# Designing a minibinder against arsenate reductase

The target was arsenate reductase (glutaredoxin) from Gammaproteobacteria, possibly a single domain of it: MVDRTMRVEIWHRPTCSNSRGALEIILEAGIEPVIVDYVNNPPDKTRLKKAIKDAGLRVRDAIRSKEPEYQAQGLDDPTLSDDALLQAMVRTPKLINRPFVFTAKGTRLCRPPETVLEIL

The starting design was a 94-residue minibinder: SKEEELTRKLVLAFGYLFAGDYKKAKKLADEIKKDPEAAKLDLAPLLKYLVAIVNKKIKAGGKDKKLKKKAKRLKEFIKKRFPKFVDKKYFDDQ

In silico complex, binder last:
């Protein structure tokens, strides 16, 4: 039985253990989330900026520096503005760290996965 | 209040889980589930998650090594979320 009053959205990457772990917790909590393949259906810059702010993060906290594109685009340069970083993340969505989870109670970057419990 | 009563029971059920008393954890979770007020409270997702963990541990005969690390993170969540109801007996890692 799906509880549609629990509106949960997860920006999911199946290859990521934190993303899989957070999704597992959501499902085990009896919630059917909206699963967003953010790499292939990326947010626009406004949505990404809001997600990062709502999660209580700096933009650099939300960028995945392990991606080859991080070095290839010179994103380690500390003089780059938040706007430049956000634009790079939208153009190259793999740079967006994961998983972001959104509920009526808030937004979290669920690393570790149990962080999602704060907003369920 | 009913909310406080059910919350105390839920936190105690997690305590039993961490102590490895899965039968007591399940029994208490079932008591909460039977209370019609439980569905109206902001505890239902956490209760369902507890039940899922407990059933998995019972089915595995208590051999799930990964629960120890998960339990530590879960203890920290419970202590932060419900500090009023935490019993050191079950929530200390010592």
């Amino acid at each position: 039985m799906v509880d549609r009053t629990m509106r949960v959205e997860i920006w999911h990457r199946p290859t990521c253990s934190n993303s899989r772990g957070a999704l597992e917790i959501i499902l085990e909590a009896g919630i059917e989330p909206v699963i967003v393949d953010y790499v292939n259906n990326p947010p626009d810059k406004t949505r990404l900026k809001k997600a990062i702010k709502d999660a209580g993060l700096r933009v650099r906290d939300a960028i995945r520096s392990k991606e080859p594109e991080y070095q290839a685009q010179g994103l380690d340069d500390p003089t780059l503005s938040d706007d430049a970083l956000l634009q790079a993340m939208v153009r190259t969505p793999k740079l967006i760290n994961r998983p972001f989870v959104f509920t009526a109670k808030g937004t979290r970057l669920c690393r570790p996965p149990e962080t999602v419990l704060e907003i369920l | 209040s009913k909310e406080e009563e059910l919350t105390r029971k839920l936190v105690l059920a997690f305590g039993y889980l961490f102590a490895g008393d899965y039968k007591k954890a399940k029994k208490l979770a079932d008591e909460i589930k039977k209370d019609p007020e439980a569905a109206k409270l902001d505890l239902a997702p956490l209760l369902k998650y507890l039940v899922a963990i407990v059933n998995k541990k019972i089915k595995a005969g208590g051999k799930d090594k990964k629960l120890k690390k998960k339990a530590k993170r879960l203890k920290e969540f419970i202590k932060k979320r419900f500090p009023k109801f935490v019993d050191k007996k079950y929530f200390d890692d010592q």

The target site combined a hydrophobic patch (Ile25, Ala29, Ile31, Pro112, Leu117 and Leu120) with the acidic Glu24, Glu28, Glu114 and Glu118 and the basic Lys105. The binder met it with helices 4 and 5 and a loop residue, Asp42.

All structures and effects on binding were computed rather than measured, with each outcome reflecting how a structure prediction model scored the interface. In each round, replacements were made in the best binder so far, called the working design, and the variant was compared with it.

## Round 1: K80I

K80I, in helix 5, was inferior by the score. The binder's Lys80 had grazed the target's Glu118, whereas isoleucine made no lasting contact. A positive charge near this acidic residue may have helped even without a salt bridge.

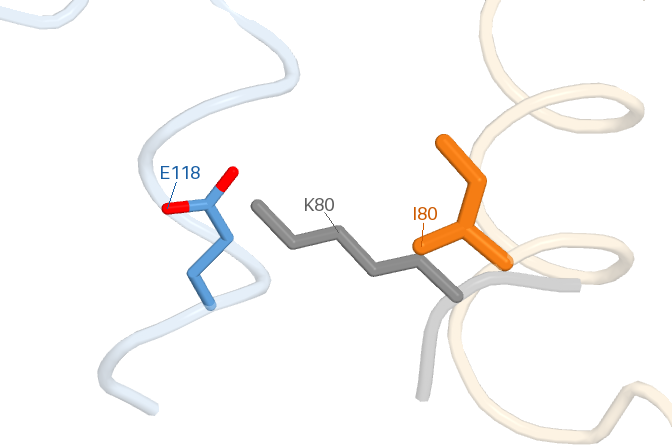
K80I near target Glu118, with the old side chain gray, the new one orange and the target blue. The close-ups each come from a single predicted structure, whose polar contacts are dashed; the text goes by what most predictions agree on, which may be fewer bonds.

## Round 2: F77Y

The helix 5 replacement F77Y was far inferior by the score. Phe77 had rested against the target's Leu117 and Glu118. Tyrosine stayed on Leu117 and hydrogen-bonded to its backbone, and the binder's Leu46 also settled against Leu117, but the Glu118 contact was lost. Accommodating the hydroxyl probably cost more than the new bond returned.

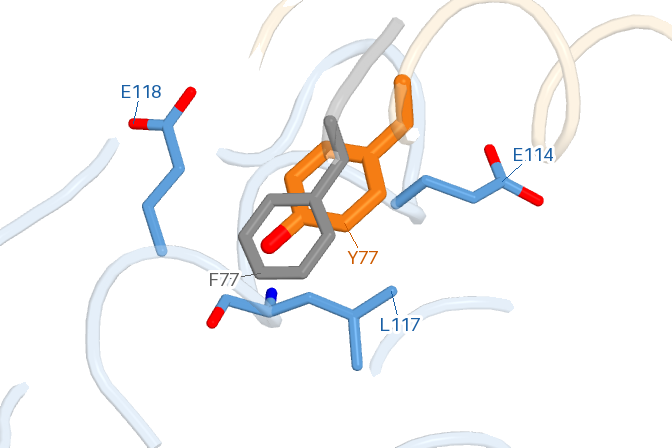
F77Y beside target Glu114, Leu117 and Glu118.

## Round 3: D42F

By the score, the loop replacement D42F was inferior. Asp42 had formed a salt bridge with the target's Lys105, while phenylalanine merely lay against it. The binder's Leu46 gained contact with target Leu117, but nonpolar packing apparently did not make up for the missing charge pair.

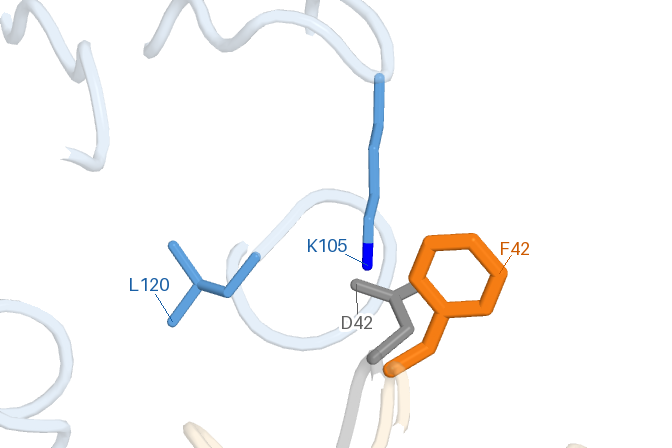
D42F with target Lys105 and Leu120.

## Round 4: D42P, Y49L, F77R and K80L

Together, D42P, Y49L, F77R and K80L were far inferior by the score. The model could not place this variant reliably, so its contacts were unknown. The replacements removed the aspartate paired with target Lys105, the lysine near target Glu118 and two aromatic rings. One ring, Tyr49 in helix 4, had covered the target's Ile25, Glu28, Ala29 and Leu117. No single replacement could be blamed.

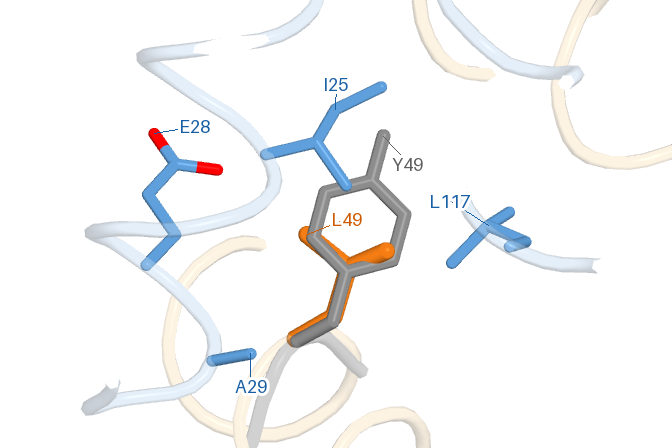
Y49L with target Ile25, Glu28, Ala29 and Leu117.

## Round 5: K48N and V51I

The helix 4 pair K48N and V51I was superior by the score and entered the working design. Lys48 had leaned on the target's Ala29. Asparagine kept that contact and added a hydrogen bond to the Ala29 backbone, a task well suited to its short amide side chain. Position 51 had no regular target contact as either valine or isoleucine. The new bond was a plausible explanation, although neither replacement was tested alone.

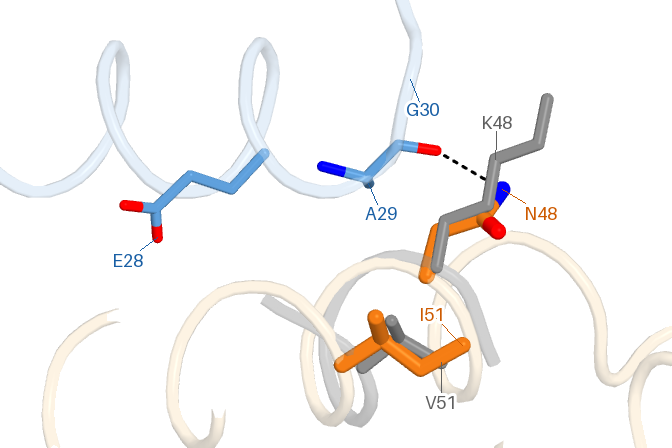
K48N and V51I with target Glu28, Ala29 and Gly30.

## Round 6: Y49F and K56E

Combining Y49F and K56E in helix 4 gave a variant that was inferior by the score. Phe49 preserved the tyrosine's contacts with target Ile25, Glu28 and Leu117, and its backbone hydrogen-bonded to that of Glu28. Lys56, however, had formed salt bridges with target Glu24 and Glu28, and glutamate put a negative charge beside both. Repulsion seemed the likelier cause, though the lost hydroxyl could not be excluded.

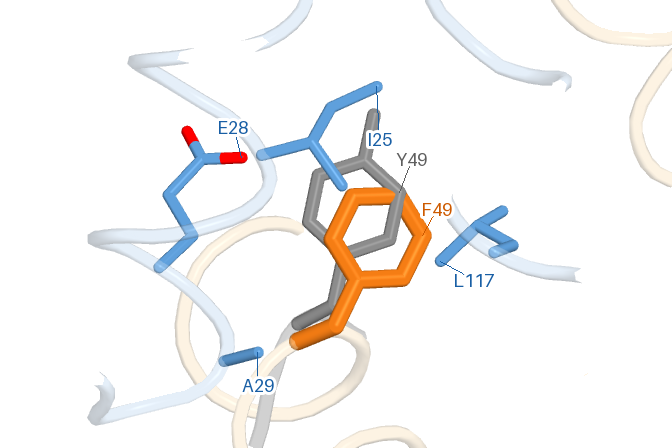
Y49F beside target Ile25, Glu28, Ala29 and Leu117.

## Round 7: D42W, Y49V, A52Y and R73Y

The set D42W, Y49V, A52Y and R73Y proved far inferior by the score, and no dependable binding arrangement emerged. It removed the charges that paired Asp42 with target Lys105 and Arg73, in helix 5, with target Glu114. In helix 4, it shrank Tyr49 and put a large ring where Ala52 had sat against target Glu28. Any of these changes might have disrupted the fit.

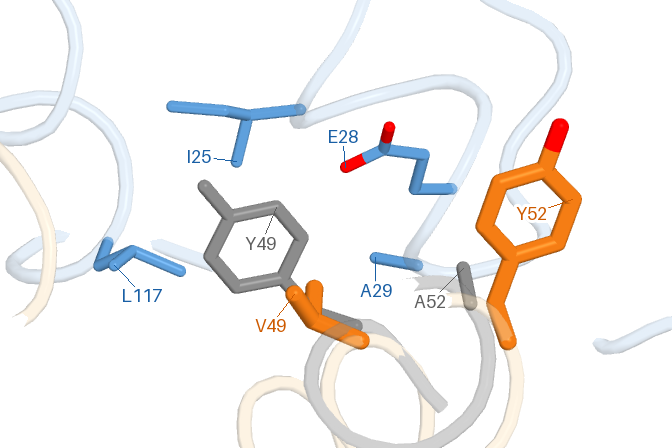
Y49V and A52Y with target Ile25, Glu28, Ala29 and Leu117.

## Round 8: L74V

L74V, in helix 5, was superior by the score and was carried forward. Leucine had brushed the target's Leu117, and valine brushed both Leu117 and Glu114. Such light contacts did not explain the gain, though the shorter side chain may have let the helix sit more comfortably.

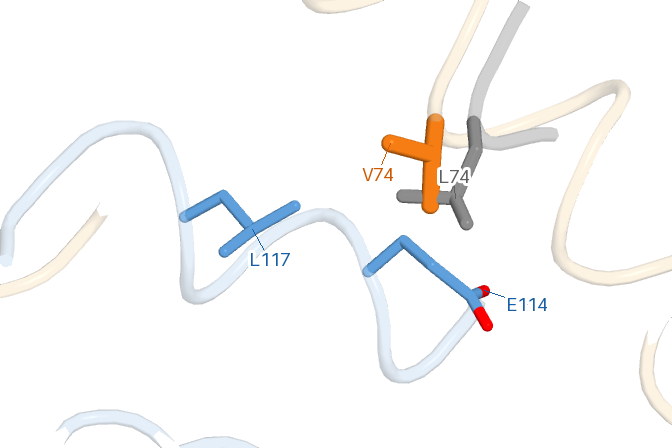
L74V near target Glu114 and Leu117.

## Round 9: D42Q and F77W

With D42Q and F77W, the binder was far inferior by the score. Neutral Gln42 only skimmed target Lys105, where aspartate had made a salt bridge. Trp77 still lay against target Leu117 and Glu118, but the binder shifted on the target. The lost charge, the larger ring or both may have been responsible.

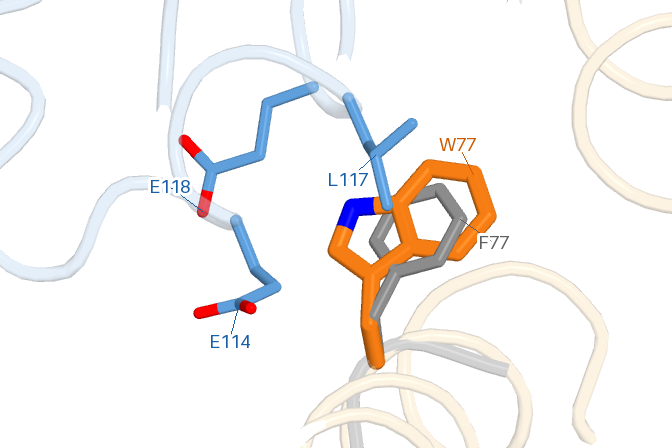
F77W beside target Glu114, Leu117 and Glu118.

## Round 10: D42M, N48R, I53T and R81E

D42M, N48R, I53T and R81E were jointly far inferior by the score, leaving the binder's placement uncertain. Gone were the aspartate that paired with target Lys105 and the asparagine that bonded to target Ala29. Ile53 in helix 4 had only grazed target Glu28. Arg81 in helix 5 had no steady partner, but reversing its charge may have been unfavorable against so acidic a site.

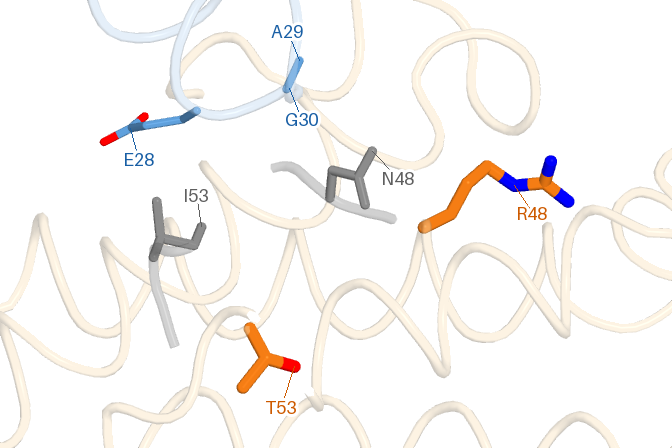
N48R and I53T, laid onto the earlier design's pose, with target Glu28, Ala29 and Gly30.

## Round 11: L46P and V74I

Pairing L46P in helix 4 with V74I in helix 5 was far inferior by the score. Both positions lost their light touch on target Leu117, and position 74 also left Glu114. A salt bridge from the binder's Lys70 to target Glu24 disappeared, as did the packing of Phe77 against target Glu118. Proline lacks a backbone amide hydrogen and may have distorted helix 4, but its effect was not isolated.

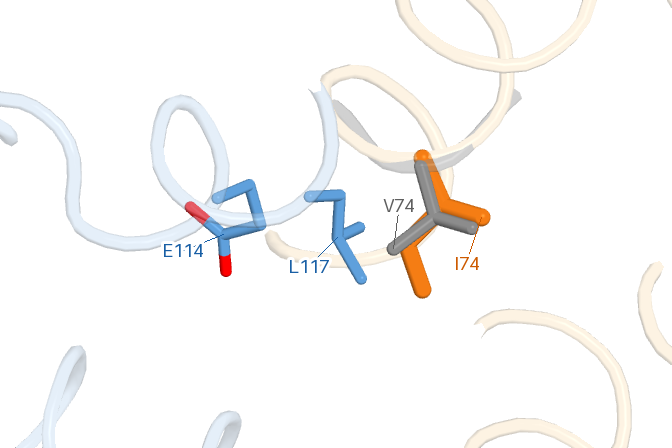
V74I near target Glu114 and Leu117.

## Round 12: D42Y, P45S, N48V and I53K

The variant carrying D42Y, P45S, N48V and I53K was far inferior by the score and could not be positioned with confidence. Tyr42 lacked the charge to pair with target Lys105, and Val48 lacked the amide to bond with target Ala29. In helix 4, polar side chains also replaced Pro45, which had rested on target Leu120, and Ile53, near target Glu28. Several losses may have added up.

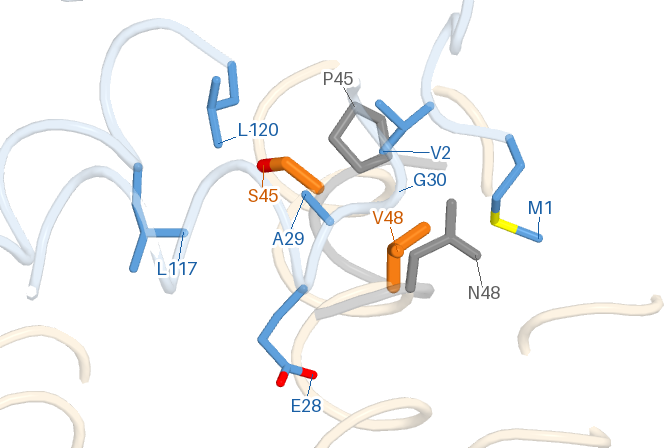
N48V and P45S with target residues including Ala29, Gly30, Leu117 and Leu120.

## Round 13: P45V and I53Y

By the score, P45V with I53Y, both in helix 4, was far inferior. Val45 kept the proline's contact with target Leu120 and also reached Ala29 and Ile31, while Tyr53 lost the isoleucine's faint contact with target Glu28. Elsewhere, the binder's Tyr49 came away from Glu28, and its Lys70 stopped pairing with target Glu24. Extra packing at one position apparently did not offset disturbance at others.

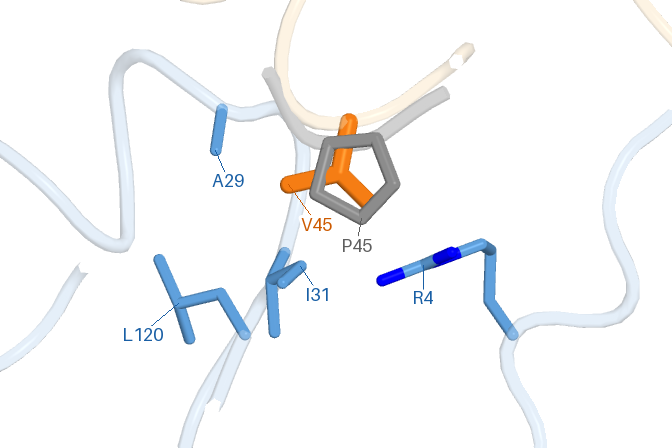
P45V with target Arg4, Ala29, Ile31 and Leu120.

## Round 14: L17Y, L47I, V54A and E76D

The combination of L17Y, L47I, V54A and E76D was superior by the score, and all four joined the working design. Position 17 lay in helix 1, positions 47 and 54 in helix 4, and position 76 in helix 5. None touched the target consistently, before or after. The binder's Val74, however, now packed against target Leu117, suggesting that internal adjustments had improved how the binding face was presented. The credit belonged to the group.

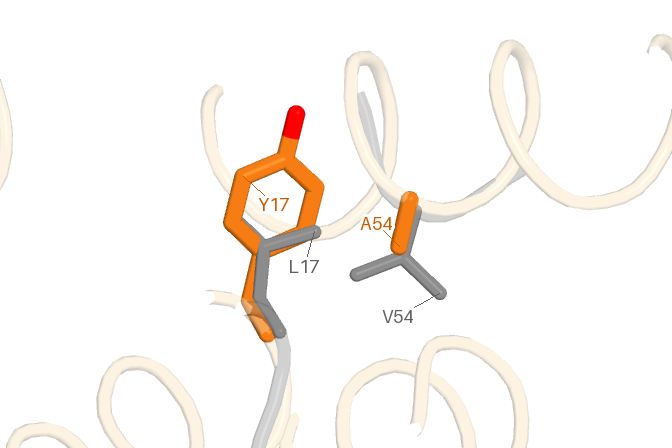
L17Y and V54A, with no target residue close enough to be drawn.

## Round 15: P45A and F77G

P45A with F77G was about level by the score and was not adopted. Ala45 rested on target Leu120 as proline had. Gly77 gave up the ring's packing and only grazed target Glu114, Leu117 and Glu118. Meanwhile, the binder's Leu46 reached Leu120, and its Lys80 lay against Glu118 and formed a salt bridge with it. These neighbors may have compensated for the missing ring.

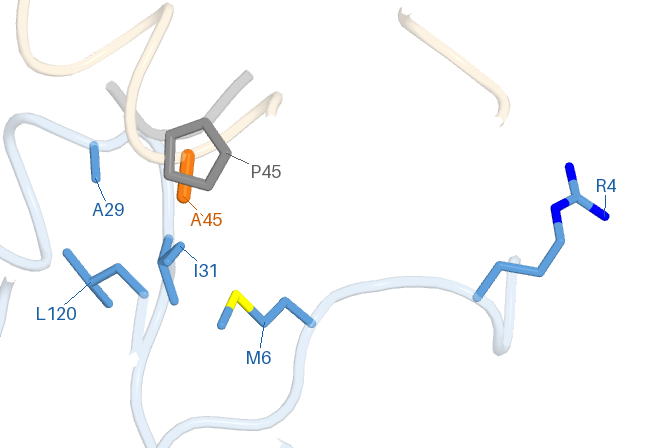
P45A with target Arg4, Met6, Ala29, Ile31 and Leu120.

## Round 16: P45I, L46F, N48R and R73N

Making P45I, L46F, N48R and R73N at once was inferior by the score. Ile45 reached target Met6 as well as Leu120, while Phe46, like leucine, only brushed target Leu117. Arg48 kept the hydrogen bond to target Ala29 but not the packing. Asn73 exchanged the arginine's salt bridge with target Glu114 for a hydrogen bond and lost target Pro112. The binder's Lys56 gained packing on target Glu28, but its Val74 slipped off Leu117. The losses seemingly outweighed the gains.

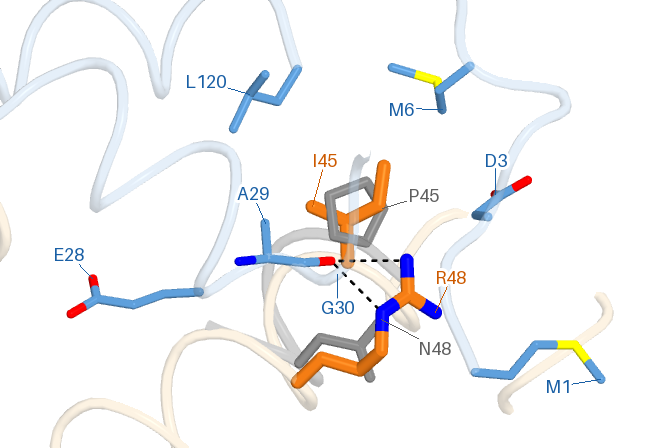
N48R and P45I with target residues including Met6, Ala29 and Leu120.

## Round 17: N48L and R73V

N48L and R73V together were inferior by the score. Leu48 still lay on target Ala29, and Val73 on target Pro112 and Glu114, but the hydrogen bond and salt bridge were gone. The binder's Lys33, Ala44 and Leu48 gained contact with target Met1, and its Val74 packed against Glu114. As in round 3, added packing appeared a poor substitute for matched polar interactions.

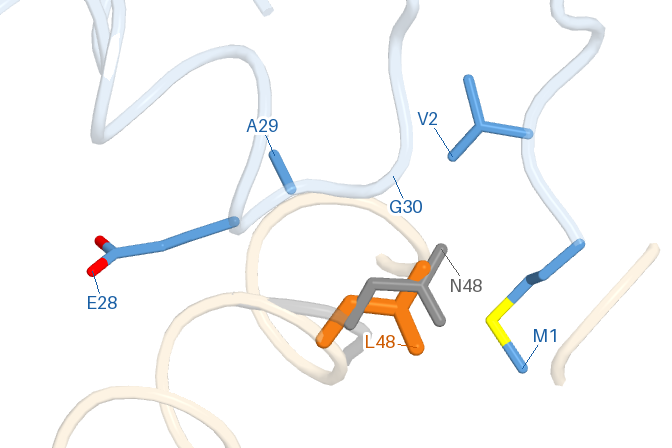
N48L with target Met1, Val2, Glu28, Ala29 and Gly30.

## Round 18: D42W and A52H

The pair D42W and A52H was far inferior by the score. Trp42 lay against target Lys105 without the salt bridge, and His52 met target Glu28 as alanine had. The decline exceeded that of D42F in an earlier working design, so the bulk of either new side chain may have compounded the lost charge.

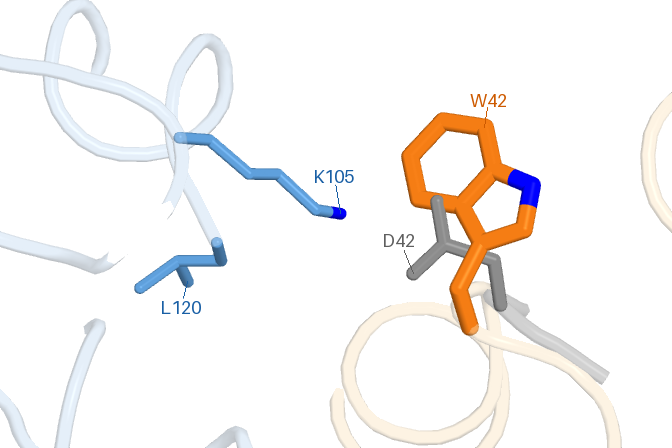
D42W with target Lys105 and Leu120.

## The final design

The best design was that of round 14, far superior to the start by the score and with a confidently predicted interface. It carried L17Y, L47I, K48N, V51I, V54A, L74V and E76D.

Its sequence was: SKEEELTRKLVLAFGYYFAGDYKKAKKLADEIKKDPEAAKLDLAPLINYLIAIANKKIKAGGKDKKLKKKAKRVKDFIKKRFPKFVDKKYFDDQ

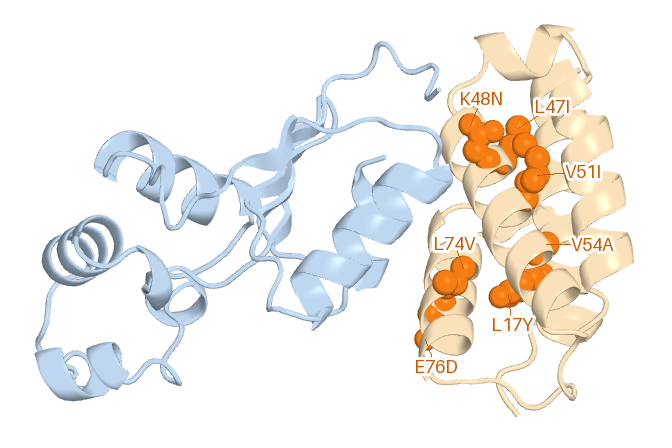
The final complex, with the target pale blue, the binder pale orange and side chains that differ from the start as orange spheres.

## What this target wants from a binder

The predictions favored complementary charges around a hydrophobic center. The binder's Asp42 paired with target Lys105, Lys56 with target Glu24 and Glu28, and Arg73 with target Glu114. Every variant that gave up one of these charges was inferior, although only position 42 was tested alone. Lys80, near target Glu118, was preferred to isoleucine.

In the center, the favored binder laid aromatic Tyr49 across target Ile25, Glu28 and Leu117, with compact Val74 and Phe77 also on Leu117. Small residues served at Pro45, against target Leu120, and Ala52, against target Glu28. The short amide of Asn48 bonded to the backbone of target Ala29, and Lys70 rested on target Glu114. Phe77 could be lost in one combination where neighbors made new contacts, but variants with tyrosine, tryptophan or arginine there fared badly.

The predictions argued against trading polar partners for hydrophobic bulk. Less certainly, since these came in combinations, they disfavored an acid at position 56, a large side chain at 52 and proline at 46. They favored keeping the charge pairs intact while adjusting residues beside and behind the binding face.